# Swapping residues at the nanobody–acyl carrier protein interface

The target is an acyl carrier protein from Actinomycetes, a small helical protein that carries growing acyl chains. The site poses a mixed chemical problem. Greasy residues (V43, M46, M47, L62, F67) lie among polar ones (S39, H40, S42, N44, S60) and acids (E50, D59), with R64 adding a positive charge. A binder must cover the grease without leaving the polar and charged groups unsatisfied.

The binder is a nanobody, which meets its target mainly through three loops, CDR1 to CDR3. Residues are numbered sequentially along each chain. Every structure and every effect on binding described here is a computed prediction; nothing has been measured.

Target: MSTDTIEAVRGVVAQHAALERDPATLAPDDDLFDAGMTSHRSVNLMMALEEELDVEFPDSALTRETFTSLRSIATAVDQVRG

Starting binder: QVQLVESGGGSVQAGGSLRLSCAASGNTFSIIVVGWFRQAPGKEREGVAALILQAGRAYYADSVKGRFTVSLDNAKNTVYLQMNSLKPEDTALYYCAAAEIGPGNLTSNPDKYDYWGQGTQVTVSA

Backbone model:
Amino acid sequence: MSTDTIEAVRGVVAQHAALERDPATLAPDDDLFDAGMTSHRSVNLMMALEEELDVEFPDSALTRETFTSLRSIATAVDQVRG
Amino acid sequence: QVQLVESGGGSVQAGGSLRLSCAASGNTFSIIVVGWFRQAPGKEREGVAALILQAGRAYYADSVKGRFTVSLDNAKNTVYLQMNSLKPEDTALYYCAAAEIGPGNLTSNPDKYDYWGQGTQVTVSA
């Protein structure tokens, strides 16, 4: 389940986050801010994730820690769905 | 550097309305979130509302939902807090705050905010 969510998140990142590194090359725990994530890009990604994955993140999930990696984003998505 | 100046405070009877303004100046393009906090005498500072500027998404403390509205005027670099149906328990010194990094717990964690105004007093009489 989490692996499927990680790949869904990777797809959204590829379309919307404008990272300088190809998201296909990112390991699930790679630090996205090292790959070009910024606070503004993370807000754009948040909105894209909500639209494409049909979720709504609570205030508590909107942290730098949440957007640090593909895995941490996927965990937050799974928590909203669960 | 970012500087925040609150205005619009004052005295009003219960049931009345006030609009607070938070005018930002300096390097404001980096600001992601503006929050409103308040502190009554003898109480802890508490979050009231927050606005993620780019998304236009607002969060409110339960005690003010339905009564307070936060909004942004981009042309004036100003965030407003519209306070309707005011109650004596809304009496407090109101602060605006801003963060350059998207913090979590936007209405409950003042430590996540980088810049603070000096505050504007709101007094609601019975």

Each round makes its swaps in the reference, meaning the best design so far. A variant that ranks better becomes the new reference; otherwise the reference stays.

## N105→K

Problem: N105 sits in the binder's CDR3. What happens when this neutral, polar side chain becomes a long, positively charged lysine?

Solution: The swap is predicted to impair binding, and the reference keeps N105. Neither model settles into a trustworthy pose, so contacts cannot explain the result. The target's acids do not guarantee a reward for added positive charge.

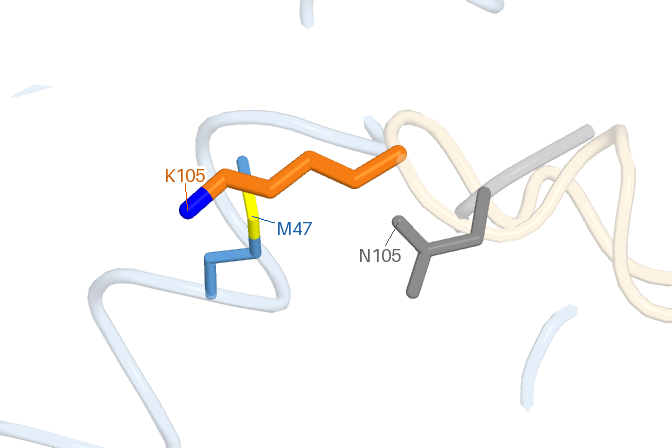
Close-up of N105→K with target residue M47; the old side chain is gray, the new one orange and the target blue. Throughout, dashed lines are the polar contacts of just the one model drawn; the text goes by what most predictions agree on, which may be fewer bonds.

## P103→G with G104→K

Problem: Two CDR3 neighbours change together. Rigid P103 becomes flexible glycine, and bare G104 gains a charged lysine chain. Does the loop profit?

Solution: The pair ranks worse, so P103 and G104 stay. Again there is no reliable pose before or after. The extra flexibility and the new charge are both possible culprits, and nothing here separates them.

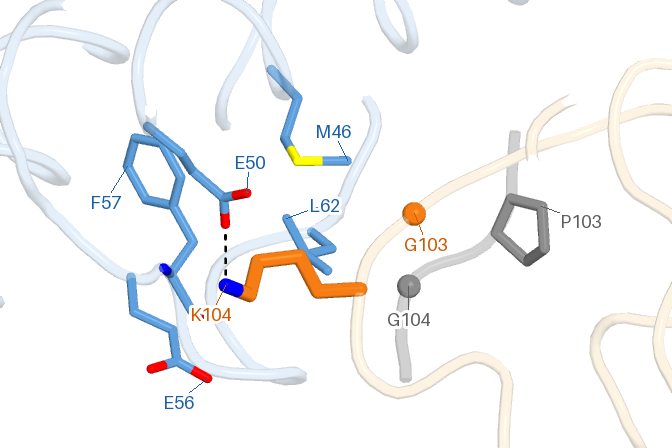
Close-up of P103→G and G104→K, with target residues M46, E50, E56, F57 and L62.

## L53→P

Problem: L53 lies in CDR2. Proline gives up some greasy bulk and stiffens the backbone. Is that a good trade?

Solution: This swap is predicted to improve binding, and P53 enters the reference. The starting model has no dependable pose, while contacts elsewhere in the new one can be read. P53 itself has no lasting contact with the target, so any benefit is probably indirect, perhaps through a stiffer loop.

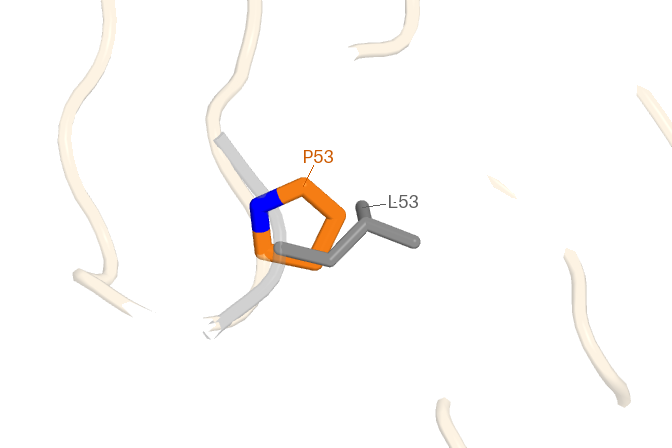
Close-up of L53→P, with no target residue near enough to be drawn.

## I32→V with N105→R

Problem: In CDR1, I32 is trimmed to valine, a smaller greasy residue. In CDR3, N105 becomes a large, positive arginine. Can the interface absorb both?

Solution: The pair ranks far worse and is dropped. In the reference, I32 lies against the target's S39 and H40, and N105 against S60. The variant's pose is no longer reliable. Lost greasy surface or arginine's bulk could be to blame, but the pair cannot say which.

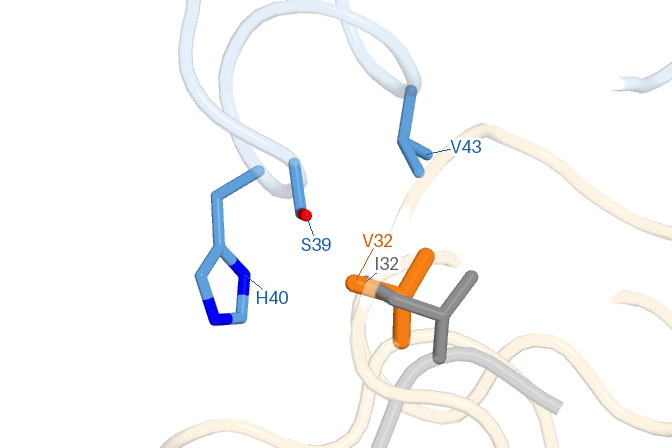
Close-up of I32→V, with target residues S39, H40 and V43.

## N105→T

Problem: N105 changes alone, to threonine. It stays polar and uncharged but becomes smaller and loses its amide. Is polarity enough?

Solution: Binding is predicted to weaken, so N105 remains. Asparagine sits snugly against S60, whereas T105 only grazes D59 and S60. The neighbouring G104 also loses its backbone-to-backbone hydrogen bond with L62. Threonine's shorter side chain probably fills this spot less well.

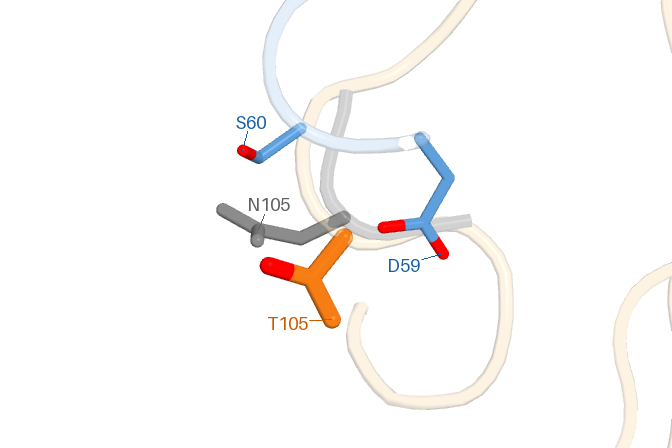
Close-up of N105→T, with target residues D59 and S60.

## I31→M with G104→F

Problem: CDR1's I31 becomes the more flexible methionine, while CDR3's G104 gains a large aromatic ring. Does more greasy surface help?

Solution: The pair is predicted to be harmless but no improvement, so the reference is unchanged. I31 loses a marginal contact with H40. F104 now covers L62, T63 and R64, and the backbone hydrogen bond to L62 passes from G104 to N105. Meanwhile E100's backbone loses its hydrogen bond to S39. Gains and losses may simply offset.

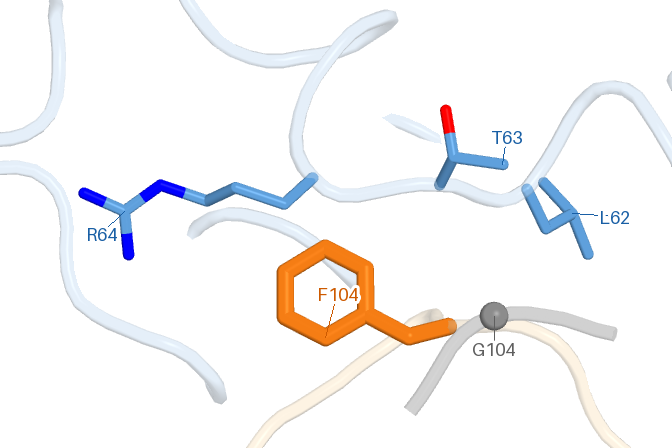
Close-up of G104→F, with target residues L62, T63 and R64.

## A55→N with Y59→F

Problem: Both positions are in CDR2. A55 becomes larger and polar, and Y59 loses only its hydroxyl. How much do these changes matter?

Solution: The pair ranks worse, leaving A55 and Y59 in place. In the reference, A55 rests on the target's M47, and Y59 covers D59 and L62. The variant has no dependable pose. Putting a polar amide beside greasy M47 is a plausible cost, though the lost hydroxyl may contribute.

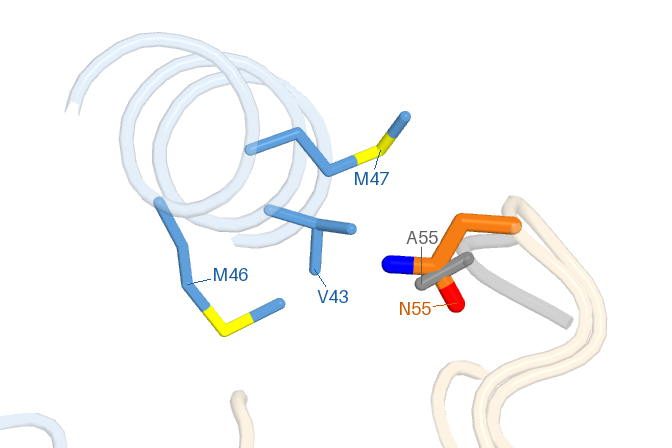
Close-up of A55→N, with target residues V43, M46 and M47.

## I101→P with N105→R

Problem: Within CDR3, I101 becomes backbone-restricting proline, and N105 again becomes arginine. Can the loop keep its place?

Solution: This pair is predicted to be very harmful and is not kept. I101 touches S39 and R64 only lightly, while N105 lies against S60; the variant loses any reliable pose. Proline may force the loop out of shape, but arginine changes at the same time.

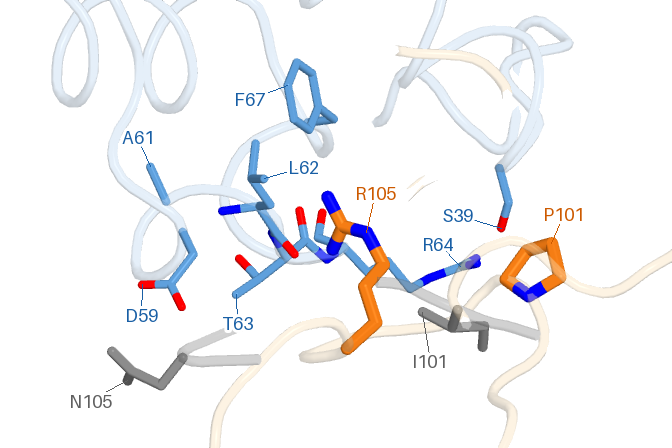
Close-up of I101→P and N105→R, with target residues S39, D59, A61, L62, T63, R64 and F67.

## F29→I with L106→I

Problem: F29 in CDR1 trades its aromatic ring for a branched aliphatic chain. L106 in CDR3 changes only its branching. Is greasiness all that counts?

Solution: Binding is predicted to weaken, and the reference stands. F29 covers H40 and hydrogen-bonds to it through its backbone; I29 merely brushes it. L106 has the same two kinds of contact with D59, and I106 keeps only a slight touch. E100's backbone bond to S39 disappears too. Shape seems to matter as well as greasiness.

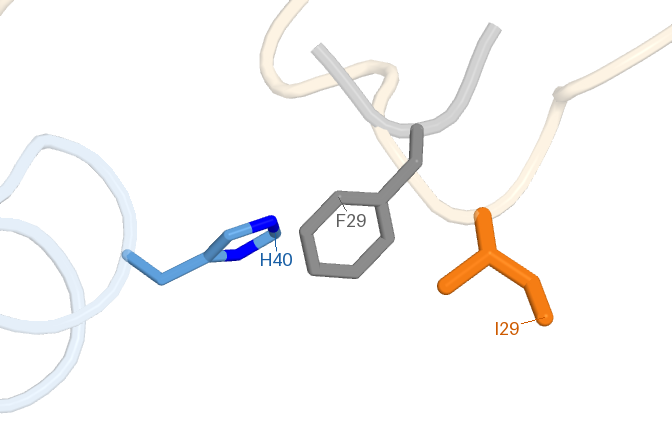
Close-up of F29→I, with target residue H40.

## F29→L with E100→Y

Problem: F29 now becomes leucine, flexible and without a ring, while CDR3's E100 exchanges its negative charge for an aromatic side chain. Does either suit the site?

Solution: The pair ranks worse, so both original residues stay. The reference's F29 contacts with H40, and E100's backbone hydrogen bond to S39, cannot be traced in a variant without a settled pose. Losing the aromatic ring beside H40 may hurt, but E100→Y is an equal suspect.

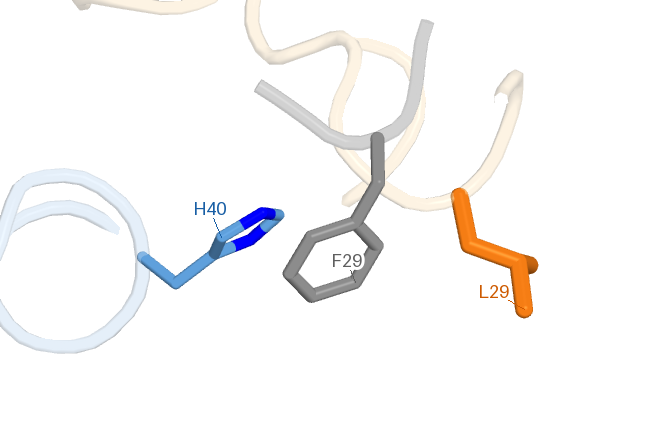
Close-up of F29→L, with target residue H40.

## Y59→R with G102→L

Problem: CDR2's Y59 becomes a positive arginine, and CDR3's G102, which has no side chain, becomes greasy leucine. What can charge and grease add?

Solution: The pair is predicted to strengthen binding greatly, and both residues join the reference. R59 stays against D59 and adds a salt bridge, but gives up L62. G102 grazes L62, T63 and R64, whereas L102 settles against V43, L62, T63 and F67. R57 also comes to lie on M46. Filling a greasy patch is a likely contributor, though the round does not isolate it.

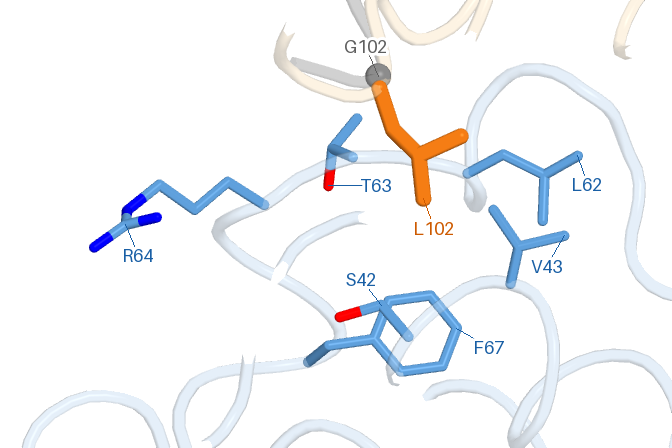
Close-up of G102→L, with target residues S42, V43, L62, T63, R64 and F67.

## T28→I with N105→D

Problem: CDR1's T28 turns greasy, and N105 turns from neutral to negative. Will a new charge matter here?

Solution: The pair makes almost no predicted difference, so the reference is retained. Residue 28 has no steady target contact either way. N105 touches D59 and S60 lightly, and D105 brings a like charge close to D59. Repulsion would be expected to cost something; the contacts do not show why the ranking holds.

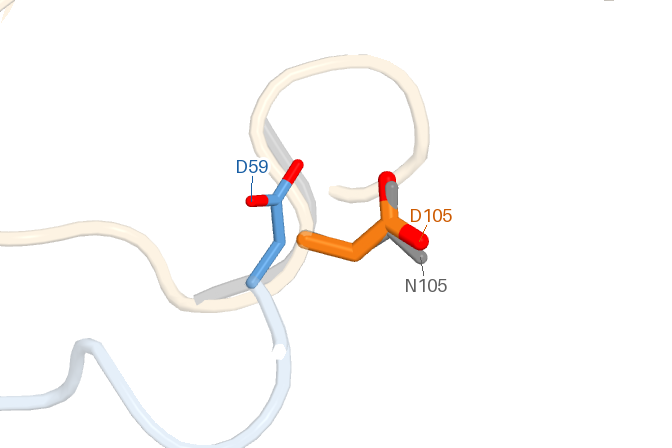
Close-up of N105→D, with target residue D59.

## R59→Y with D111→E

Problem: R59 returns to tyrosine, giving up its charge, and CDR3's D111 lengthens to glutamate. Is the arginine worth keeping?

Solution: The pair ranks better, so Y59 and E111 enter the reference. Y59 still lies against D59, without the salt bridge, and residue 111 has no steady contact before or after. Elsewhere, I32 reaches V43, and the backbones of N105 and L106 gain hydrogen bonds to D59, while R57 leaves M46. These gains may outweigh the lost salt bridge, but neither swap can be credited alone.

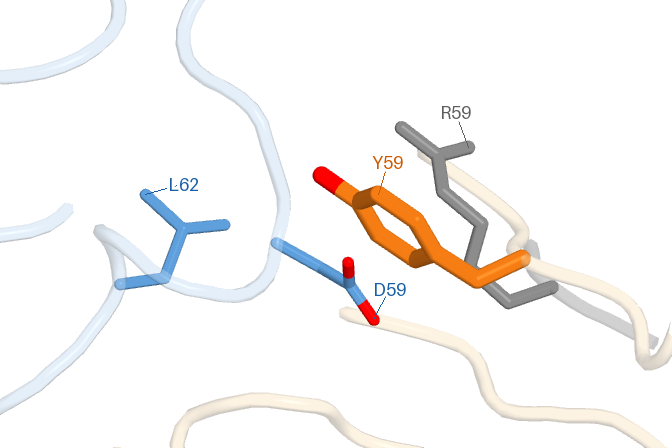
Close-up of R59→Y, with target residues D59 and L62.

## R57→K with L106→I

Problem: CDR2's R57 becomes lysine, keeping its positive charge, while L106 again becomes isoleucine. Are these conservative swaps safe?

Solution: The pair is predicted to impair binding, and the reference remains. K57 preserves the salt bridge with E50. I106 keeps the backbone hydrogen bond to D59 but no longer lies against it, and L102 loses V43. Weaker packing is the likelier explanation, since the charge pairing survives.

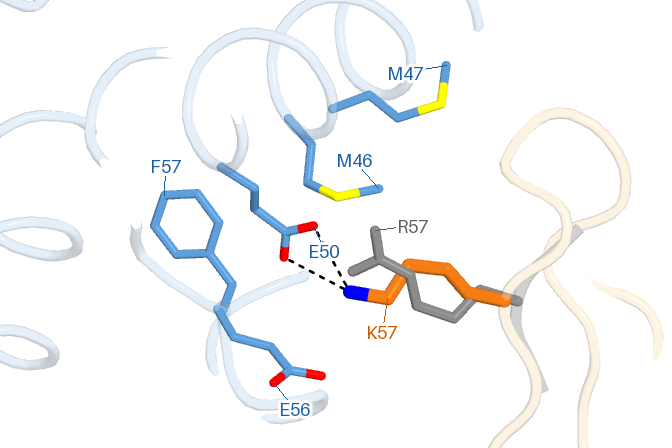
Close-up of R57→K, with target residues M46, M47, E50, E56 and F57.

## F29→Y with L102→H

Problem: F29 keeps a ring but gains a hydroxyl, and greasy L102 becomes polar histidine. Can added polarity pay its way?

Solution: This pair ranks far worse and is rejected. Y29 keeps the backbone bond to H40 but not the packing. H102 gains a hydrogen bond to S42 and still covers L62, T63 and F67, yet loses V43; I32 loses V43 as well. One new polar contact apparently does not repay the lost greasy ones.

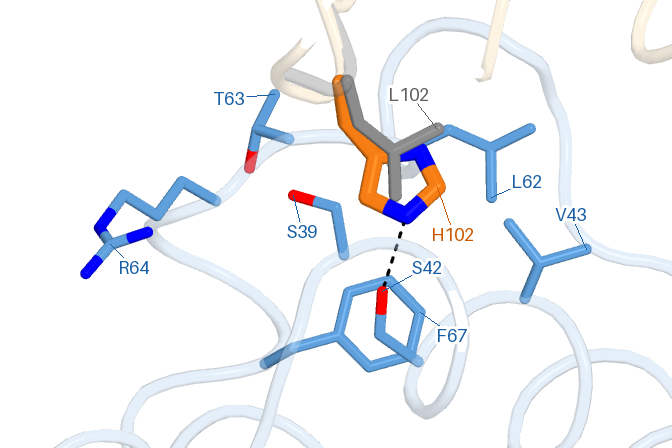
Close-up of L102→H, with target residues S39, S42, V43, L62, T63, R64 and F67.

## S30→Y with P103→K

Problem: CDR1's small S30 becomes bulky tyrosine, and CDR3's P103 becomes flexible, charged lysine. Do larger side chains find partners?

Solution: The pair is predicted to be strongly harmful, so S30 and P103 stay. Y30 touches H40 no more firmly than S30 did, and K103 adds only a faint contact with T63 to that with L62. Nearby, L102 gains a backbone hydrogen bond with R64 but comes away from V43 and F67. That lost greasy contact may explain much of the drop.

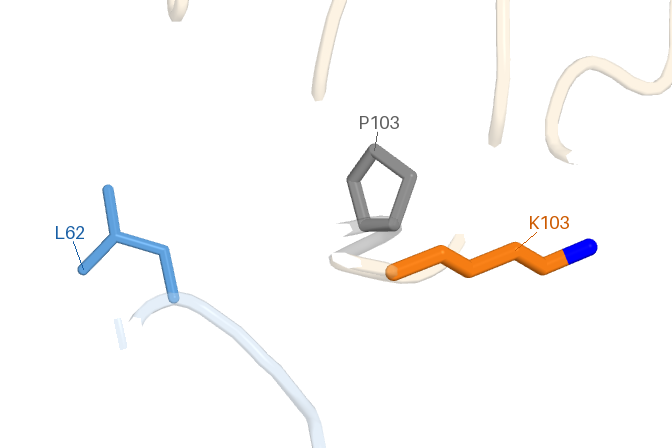
Close-up of P103→K, with target residue L62.

## I101→V

Problem: I101 loses a single carbon and stays greasy and branched. Does this CDR3 position need the full isoleucine?

Solution: The swap is predicted to be neutral, and the reference keeps I101. Both residues lie against R64, which fits the unchanged ranking.

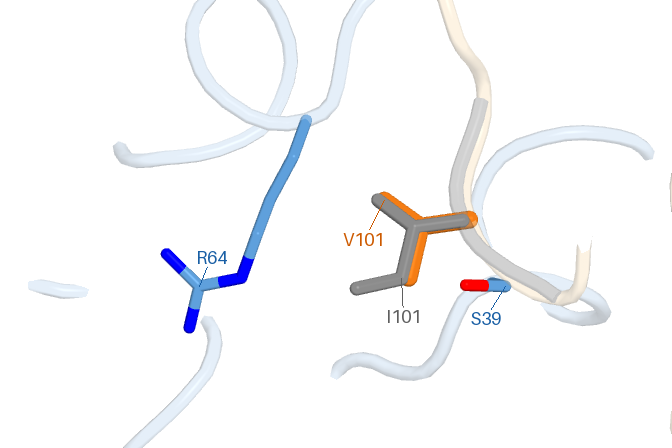
Close-up of I101→V, with target residues S39 and R64.

## The final design

The best design overall is the reference set by R59→Y with D111→E. Compared with the start it carries L53→P, G102→L and D111→E, with Y59 back in its original form. It is predicted to bind far better than the start, through a confidently modelled interface.

Final binder: QVQLVESGGGSVQAGGSLRLSCAASGNTFSIIVVGWFRQAPGKEREGVAALIPQAGRAYYADSVKGRFTVSLDNAKNTVYLQMNSLKPEDTALYYCAAAEILPGNLTSNPEKYDYWGQGTQVTVSA

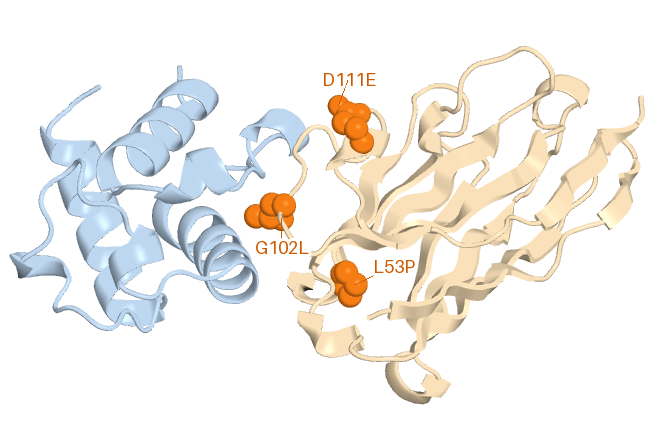
The whole final complex, with the target pale blue, the binder pale orange and the side chains that differ from the start shown as orange spheres.

## What this target wants from a binder

The predictions favor a greasy CDR3 residue at 102, where leucine covers V43, L62, T63 and F67. Glycine leaves that patch open, and histidine appears only in a losing pair. I32 supports the same area from CDR1, and A55 suits M47 by being small and nonpolar.

Position 29 favors phenylalanine against H40: isoleucine, leucine and tyrosine all occur in losing pairs, so the preference is consistent but never isolated. Leucine at 106 is similarly favored over isoleucine beside D59. At 101, isoleucine and valine serve equally well, while proline appears only in a heavily losing pair.

Charge helps selectively. R57 pairs with E50, and lysine can keep that bridge. At 59, arginine pairs with D59, yet the better design has tyrosine there. At 105, asparagine is the safest choice: threonine and lysine each rank worse alone, arginine occurs in two heavily losing pairs, and aspartate is neutral alongside another swap. Q54, never varied, hydrogen-bonds through its side chain to H40 and N44.

Finally, the predictions favor proline at 53 despite its lack of direct contact, and caution against lysine at 103 or 104, where it appears only in losing pairs. The broad lesson is to fill the greasy patch first, then add charge only where it leaves that packing intact.